Student: What kind of surface does this nanobody cover on its target, the polyhydroxyalkanoic acid system protein from Pontibacter?

Tutor: A mostly helical patch, rich in methionine and other nonpolar residues, with a few positively charged ones among them. Every structure here is a computed model, and every effect on binding is predicted from those models rather than measured.

Student: The target sequence is: MSKRALYTGVTPEAYNELKSKLQTYGMNLQGNSGRINEKGVNASFNYNPEAKSLEISDLSVGFPASMMISAESLMQRMSEMITKYGGRAEG

The nanobody starts as: QVQLQESGGGLVQAGGSLRLSCAASGSVSSSSLMGWYRQAPGKQRELVAVIALENIRYADSVKGRFTISRDNAKNTVYLQMDSLRPEDTAVYYCNAKIEGWLLLEYWGQGTQVTVSS

Backbone model:
Amino acid sequence: MSKRALYTGVTPEAYNELKSKLQTYGMNLQGNSGRINEKGVNASFNYNPEAKSLEISDLSVGFPASMMISAESLMQRMSEMITKYGGRAEG
Amino acid sequence: QVQLQESGGGLVQAGGSLRLSCAASGSVSSSSLMGWYRQAPGKQRELVAVIALENIRYADSVKGRFTISRDNAKNTVYLQMDSLRPEDTAVYYCNAKIEGWLLLEYWGQGTQVTVSS
Repeated sequence: MSKRALYTGVTPEAYNELKSKLQTYGMNLQGNSGRINEKGVNASFNYNPEAKSLEISDLSVGFPASMMISAESLMQRMSEMITKYGGRAEG
Repeated sequence: QVQLQESGGGLVQAGGSLRLSCAASGSVSSSSLMGWYRQAPGKQRELVAVIALENIRYADSVKGRFTISRDNAKNTVYLQMDSLRPEDTAVYYCNAKIEGWLLLEYWGQGTQVTVSS
């Protein structure tokens, strides 16, 4: 089962800060949309600067990442980071 | 700011045993995944064994012969290598993945293990 989340209120400035922070963890979010596939972490992202929305979809966690973190826990950490930079999680 | 120091490598005859140690400095006590990889000449680096909390994973080629263990008080991971074969000859590298995001990765300098027939 893949995980999905939508965040609003993510200004372009906040998105750039988020990208910079995630890059220090090796998550390279190039541009406004794309896919991460690193060390067992898979996810798609789509940022709309006009709507100030960030969608994270199809999140899954396999080996080796799965030895440390579940997809649910990783999504929770992503939510905490995004809200720290001003985003709001939507149901 | 993690440093990993391997020890225990050397030359051993086939059928013998060695025990590798990897002492970690810095904040690795909060890290979740440590273990061993090896690289033989002309080959790619490959997984040998990894440990996170109570979870352990071995490469099929070493299962039953190698045992990974961890002493959290000493911030040290061990690899007990029994029934060694010439095919186990390689540089063995300690690896740590920390910070829960899995993307902060540290490597040791490696220790040579040579198994003679």

Calling the best design so far the template, what happens with Leu103→Gln in the binder's CDR3?

Tutor: The starting design has no reliable placement on the target, so none of its residues, Leu103 included, has known partners. The variant comes out behind in the prediction. Its placement is uncertain too, leaving no contacts to explain why the polar amide does worse.

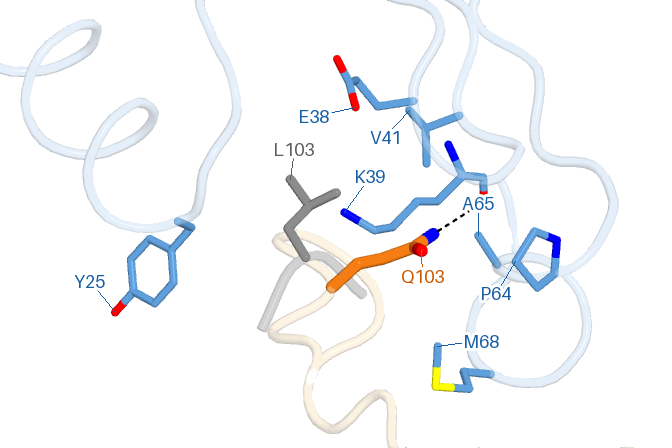
Binder Leu103→Gln, with the old side chain gray, the new one orange, and target residues including Tyr25, Lys39 and Met68 blue. Dashes in these pictures mark polar contacts in a single prediction; only those that persist from model to model count as bonds in the text.

Student: What about Leu33→Arg in CDR1?

Tutor: Trading this leucine for a long, positively charged side chain puts the design behind. The binder still finds no definite position, so the cause stays open.

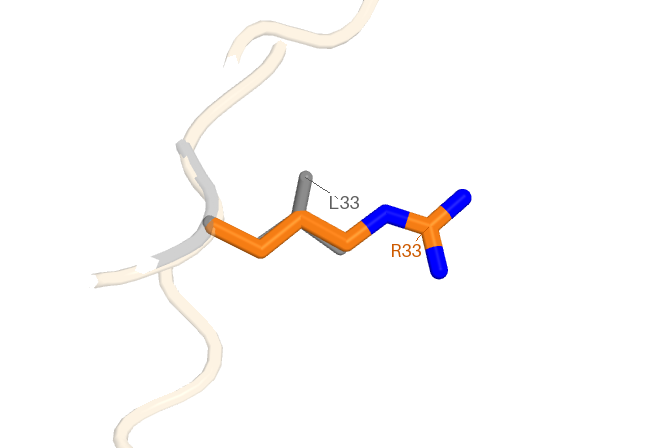
Binder Leu33→Arg, with the old binder superimposed on the new pose.

Student: And changing both leucines, with Leu33→Asn + Leu103→Ser?

Tutor: This also falls behind, with no dependable pose. Every polar replacement of these leucines so far has lost ground, which suggests that their nonpolar character is useful.

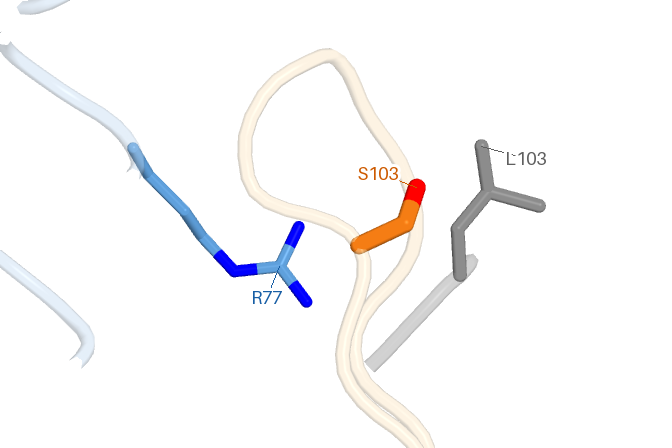
Binder Leu103→Ser beside target Arg77, with the old binder overlaid on the new pose.

Student: How does Glu105→Arg, a charge reversal in CDR3, fare?

Tutor: The prediction places it behind the starting design. Arginine might be unwelcome near the target's basic residues, but the model is too uncertain to establish any repulsion.

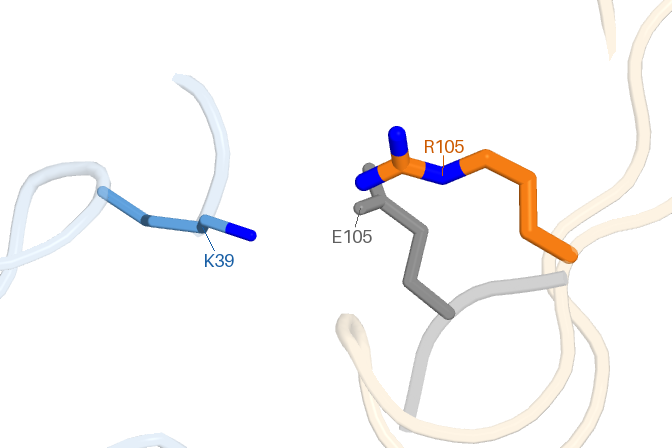
Binder Glu105→Arg with target Lys39.

Student: What does Ala52→Ile + Leu103→Asp do?

Tutor: It adds bulk in CDR2 and a negative charge in CDR3, and it comes out behind. Without a trustworthy interface or either mutation made alone, the loss cannot be assigned to one of them.

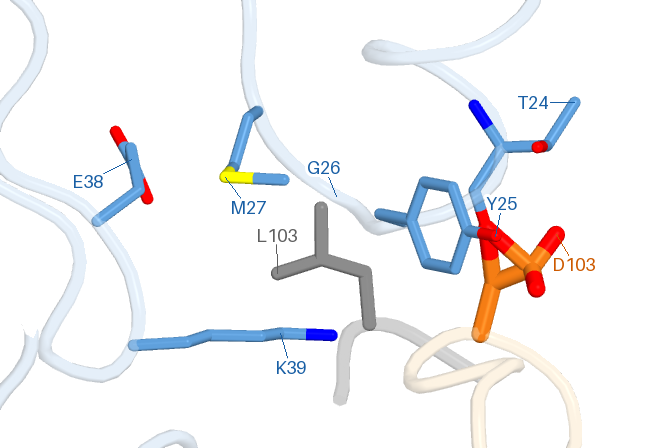
Binder Leu103→Asp among target residues including Tyr25, Met27 and Lys39.

Student: And Ser32→Gly in CDR1?

Tutor: Removing the small hydroxyl side chain leaves the design about level. Glycine allows more backbone freedom, but the pose stays unresolved, and the template keeps its serine.

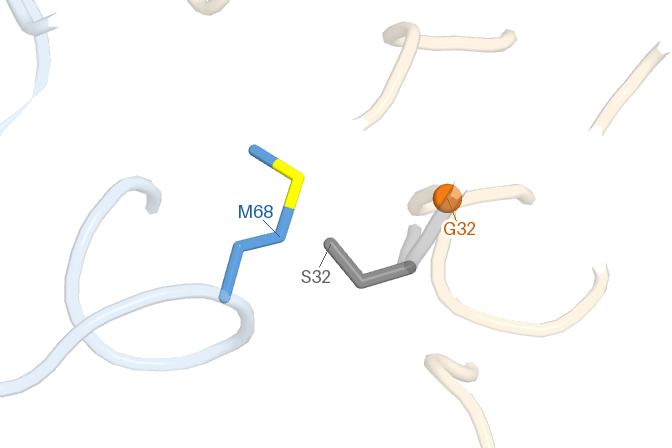
Binder Ser32→Gly with target Met68.

Student: What about Val50→Asn + Ala52→Leu, both in CDR2?

Tutor: One position turns polar while the other grows, and the pair ends up behind. No reliable contacts emerge to say why. The starting design is still the template.

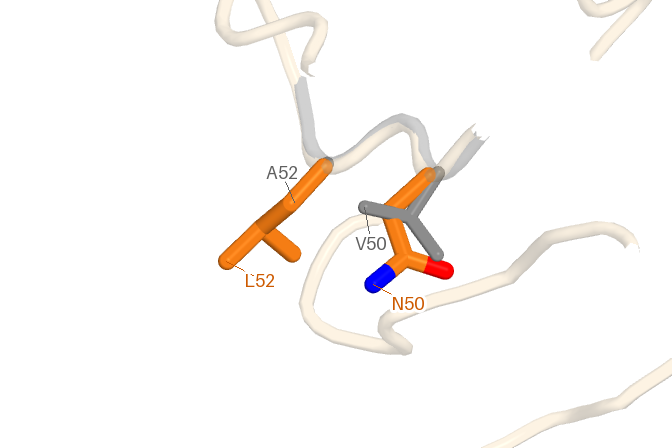
Binder Val50→Asn + Ala52→Leu, with the old binder superimposed on the new pose.

Student: What happens with Gly100→Glu in CDR3?

Tutor: The glycine has no established partner, and replacing it makes little difference to the prediction. Glu100 does form a backbone hydrogen bond with target Arg77, but that brings no clear advantage, and the mutation is not kept.

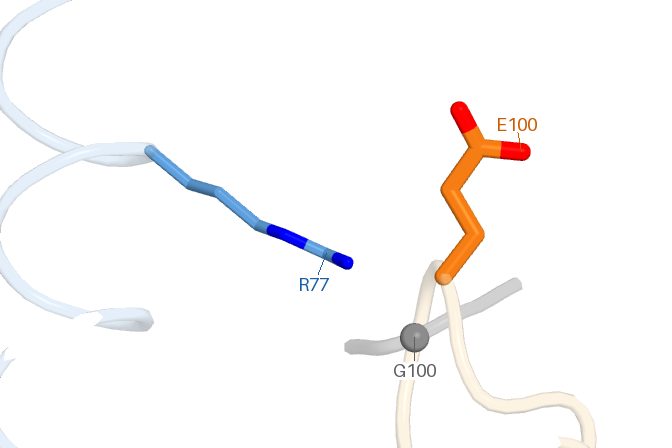
Binder Gly100→Glu with target Arg77.

Student: And Lys97→Leu + Gly100→Ile?

Tutor: Neither original CDR3 residue has assignable contacts. This variant comes out ahead in the prediction and becomes the template. Leu97 rests against target Lys39, Pro64 and Met68, while Ile100 only grazes target Tyr25 and Arg77. Leucine plausibly suits the proline, the methionine and the hydrocarbon stem of the target's lysine, where a second lysine could be repelled. Still, the mutations arrive together, so neither earns the credit alone.

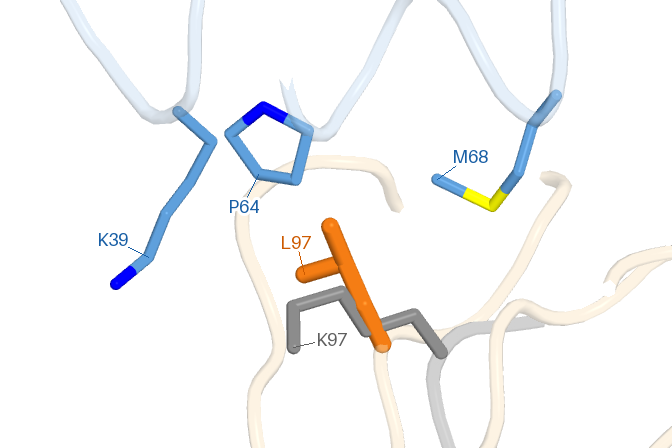
Binder Lys97→Leu with target Lys39, Pro64 and Met68.

Student: On that template, what does Ile56→Val do?

Tutor: Ile56, in CDR2, just brushes target Met67. The variant roughly ties with the template, so isoleucine stays. Valine makes the same faint contact, suggesting that the extra carbon matters little. Elsewhere, binder Trp101 loses its packing against target Tyr25, and binder Leu102 against target Ile69, without evident cost.

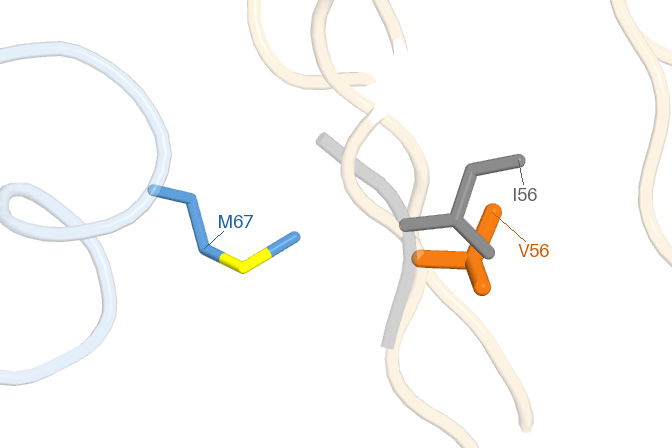
Binder Ile56→Val with target Met67.

Student: How about Ser31→Arg + Arg57→Pro?

Tutor: Ser31 in CDR1 hardly reaches target Met68, whereas Arg57 in CDR2 lies against target Phe63 and Met67. The variant drops far behind, and its pose becomes unreliable. Proline cannot offer arginine's long packing surface and may distort the backbone, although the change at position 31 could contribute too.

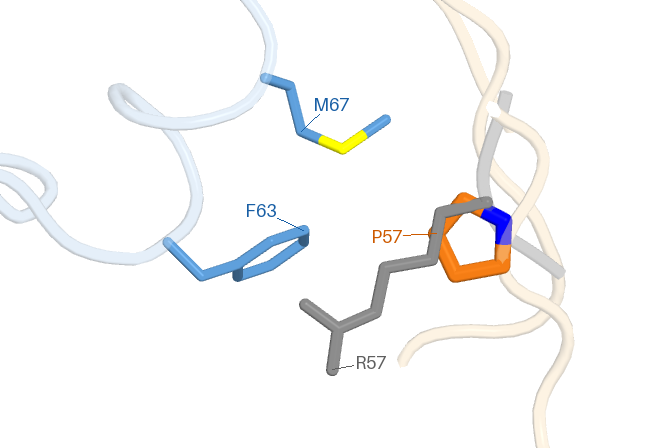
Binder Arg57→Pro with target Phe63 and Met67.

Student: And Ser31→Lys by itself?

Tutor: The serine again has only that light contact with target Met68. Lysine puts the design ahead and is carried forward. Its own contact is just as slight, but CDR3 shifts. Binder Glu99 gains a backbone hydrogen bond with target Arg77, and the backbones of binder Leu103 and target Tyr25 form another. Binder Leu102 leaves target Ala65 and Met68 for Met27. The benefit therefore seems indirect.

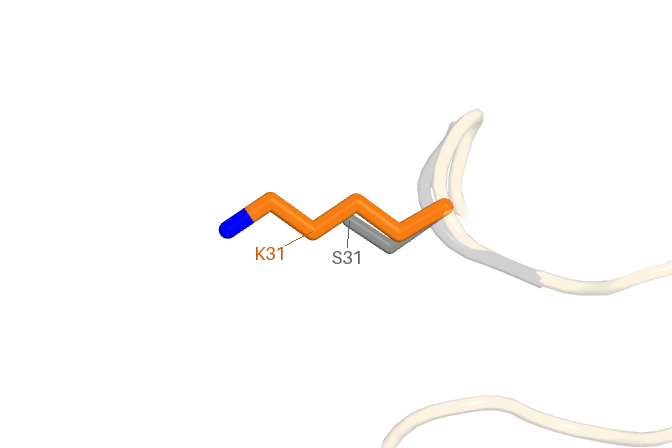
Binder Ser31→Lys in close-up.

Student: What comes of Ile100→Val + Leu104→Trp?

Tutor: Both old CDR3 residues skim target Tyr25, and Ile100 also skims target Arg77. The pair lands behind the template. Neither new side chain holds a consistent contact, binder Glu99 loses its interactions with target Met68 and Arg77, and binder Leu102 swaps target Met27 for Met68. The altered sizes may unsettle the loop without adding useful packing.

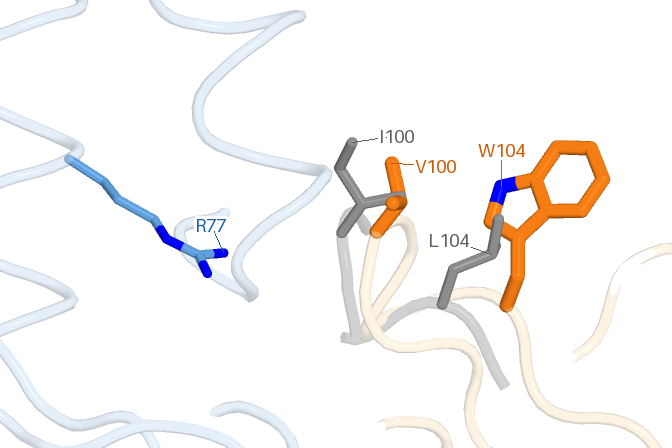
Binder Ile100→Val + Leu104→Trp with target Arg77.

Student: And Leu102→Asp + Leu104→Phe?

Tutor: Leu102 nestles among target Met27, Val41, Ile69 and Leu74, while Leu104 lightly meets target Tyr25. The prediction puts this variant far behind. Asp102 only grazes target Tyr25, and Phe104 has no lasting partner. Binder Ile100 moves onto target Val41, Ala65 and Ile69, while binder Glu99 and Leu103 lose contacts. Burying a carboxylate among nonpolar side chains is costly, so the loop probably rearranges to avoid it, though the phenylalanine may share the blame.

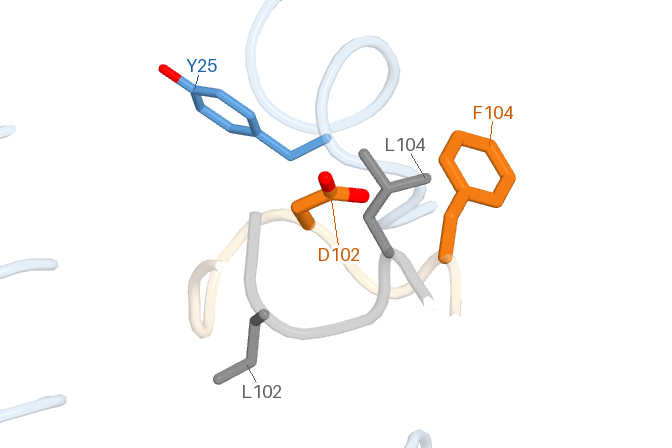
Binder Leu102→Asp + Leu104→Phe with target Tyr25, the old binder overlaid on the new pose.

Student: What about Leu97→Gln + Ile98→Val?

Tutor: Leu97 sits against target Lys39, Pro64 and Met68, and its CDR3 neighbour Ile98 just reaches that methionine. This one finishes far behind as well. Gln97 keeps only faint contact with leucine's partners, and Val98 has no stable contact. Farther along the loop, packing shifts and binder Leu103 loses its hydrogen bond to target Tyr25. A polar amide likely fits this greasy spot poorly, though its effect is not isolated.

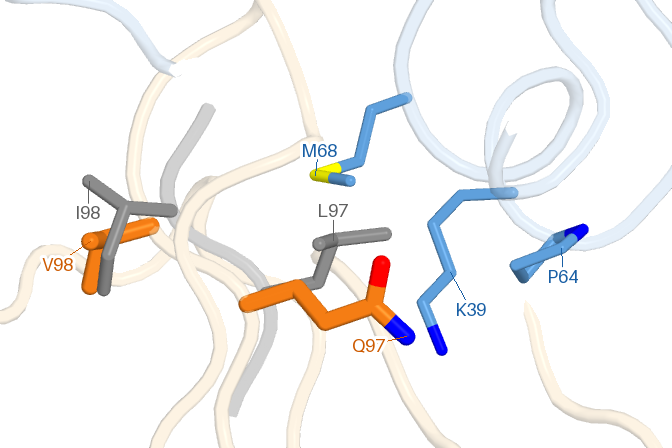
Binder Leu97→Gln + Ile98→Val with target Lys39, Pro64 and Met68.

Student: How does Leu33→Pro + Ile100→Leu turn out?

Tutor: Leu33 covers target Pro64, Met67 and Met68, while Ile100 lies at the fringe of target Tyr25 and Arg77. The variant falls far behind and no longer has a dependable pose. Proline may both remove packing and strain CDR1. That fits the earlier losses when Leu33 is replaced, although position 100 changes here too.

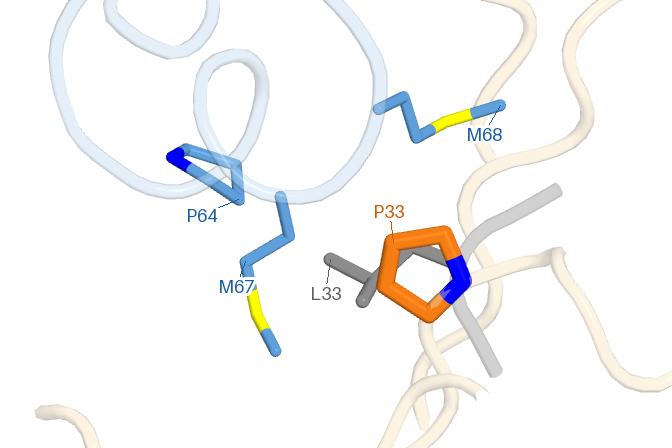
Binder Leu33→Pro with target Pro64, Met67 and Met68.

Student: And Leu97→Met + Leu102→Arg?

Tutor: In the template, Leu97 meets target Lys39, Pro64 and Met68, and Leu102 meets target Met27, Val41, Ile69 and Leu74. Replacing both leaves the design behind. Met97 keeps the same partners, but Arg102 lies against target Tyr25 instead. Binder Ile100 again moves onto target Val41, Ala65 and Ile69, and binder Glu99 and Leu103 lose contacts. The resemblance to the Asp102 variant suggests that this nonpolar cluster accepts neither charge.

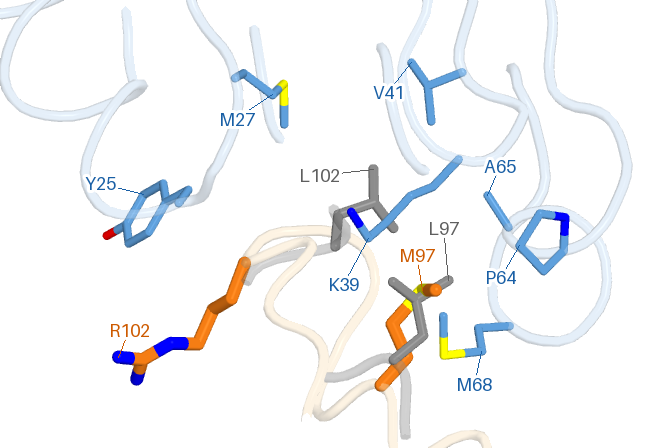
Binder Leu97→Met + Leu102→Arg among target residues including Tyr25, Met27, Lys39 and Met68.

Student: What does Glu54→Arg + Ile100→Asp do?

Tutor: Glu54 in CDR2 has no consistent target contact, and Ile100 only brushes target Tyr25 and Arg77. The variant comes out far ahead in the prediction and becomes the template. Asp100 packs against target Tyr25 and hydrogen-bonds to it, while Arg54 remains without a steady partner. Binder Trp101 gains packing with target Lys21 and Leu22. Binder Val50 settles against target Met67 as binder Ala52 and Asn55 let go of it. A short hydrogen-bond acceptor may suit the tyrosine and help seat the neighbouring tryptophan, but an indirect contribution from Arg54 cannot be excluded.

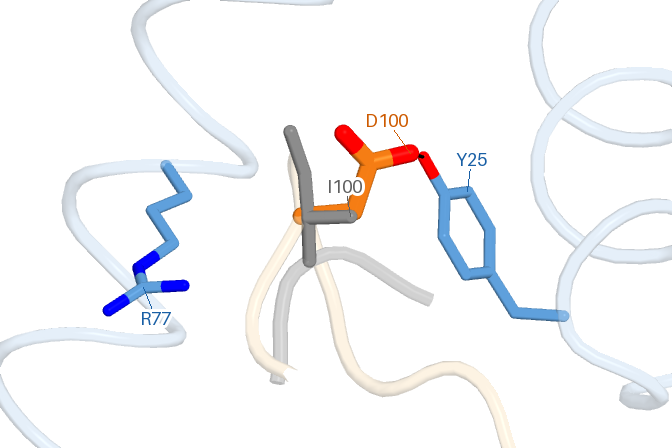
Binder Ile100→Asp with target Tyr25 and Arg77.

Student: Which design is best overall?

Tutor: That one, which carries Ser31→Lys + Glu54→Arg + Lys97→Leu + Gly100→Asp relative to the start. It is predicted to be far ahead of the starting design, and its interface is modelled with confidence.

Its sequence is: QVQLQESGGGLVQAGGSLRLSCAASGSVSSKSLMGWYRQAPGKQRELVAVIALRNIRYADSVKGRFTISRDNAKNTVYLQMDSLRPEDTAVYYCNALIEDWLLLEYWGQGTQVTVSS

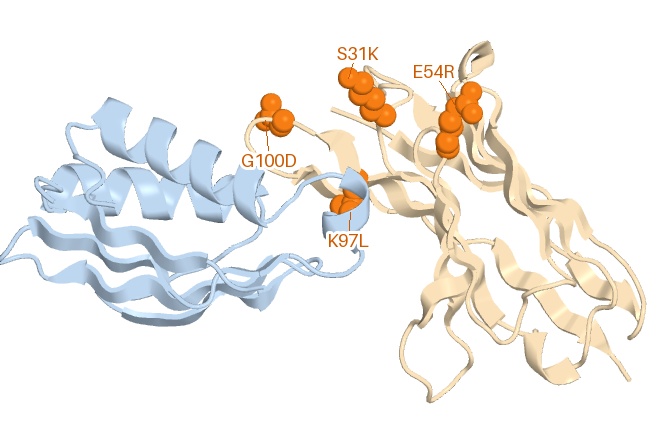
The whole final complex, with the target pale blue, the binder pale orange, and side chains that differ from the start as orange spheres.

Student: So what does this target want from a binder?

Tutor: The predictions favor nonpolar packing over the target's stretch from Phe63 to Met68. Binder Leu33 and Leu97 cover target Pro64 and Met68, and binder Leu103 lies on target Ala65 and Met68. Binder Val50 and Arg57 meet target Phe63 and Met67, with framework Leu47 also against that phenylalanine.

Around target Tyr25 and Arg77, they favor a mixture of packing and polar bonds from CDR3. Binder Glu99 forms a salt bridge with the arginine, and binder Asp100 hydrogen-bonds to the tyrosine. The large aromatic side chain of binder Trp101 spans both, along with target Lys21, Leu22, Met78 and Met81. Binder Leu102 and Leu104 add nonpolar contact with the tyrosine, the former also reaching target Met27. Target Lys39 receives packing from binder Leu97 and Glu105, plus a backbone hydrogen bond involving binder Leu103.

They disfavor polar replacements at binder positions 33, 97 and 103, either charge at 102, arginine at 105, proline at 33 or 57, and bulky aromatics at 104. Most of those warnings come from paired mutations, so they are less certain individually than the overall pattern: keep the leucines against the target's nonpolar surface, and put polar groups where it offers them a partner.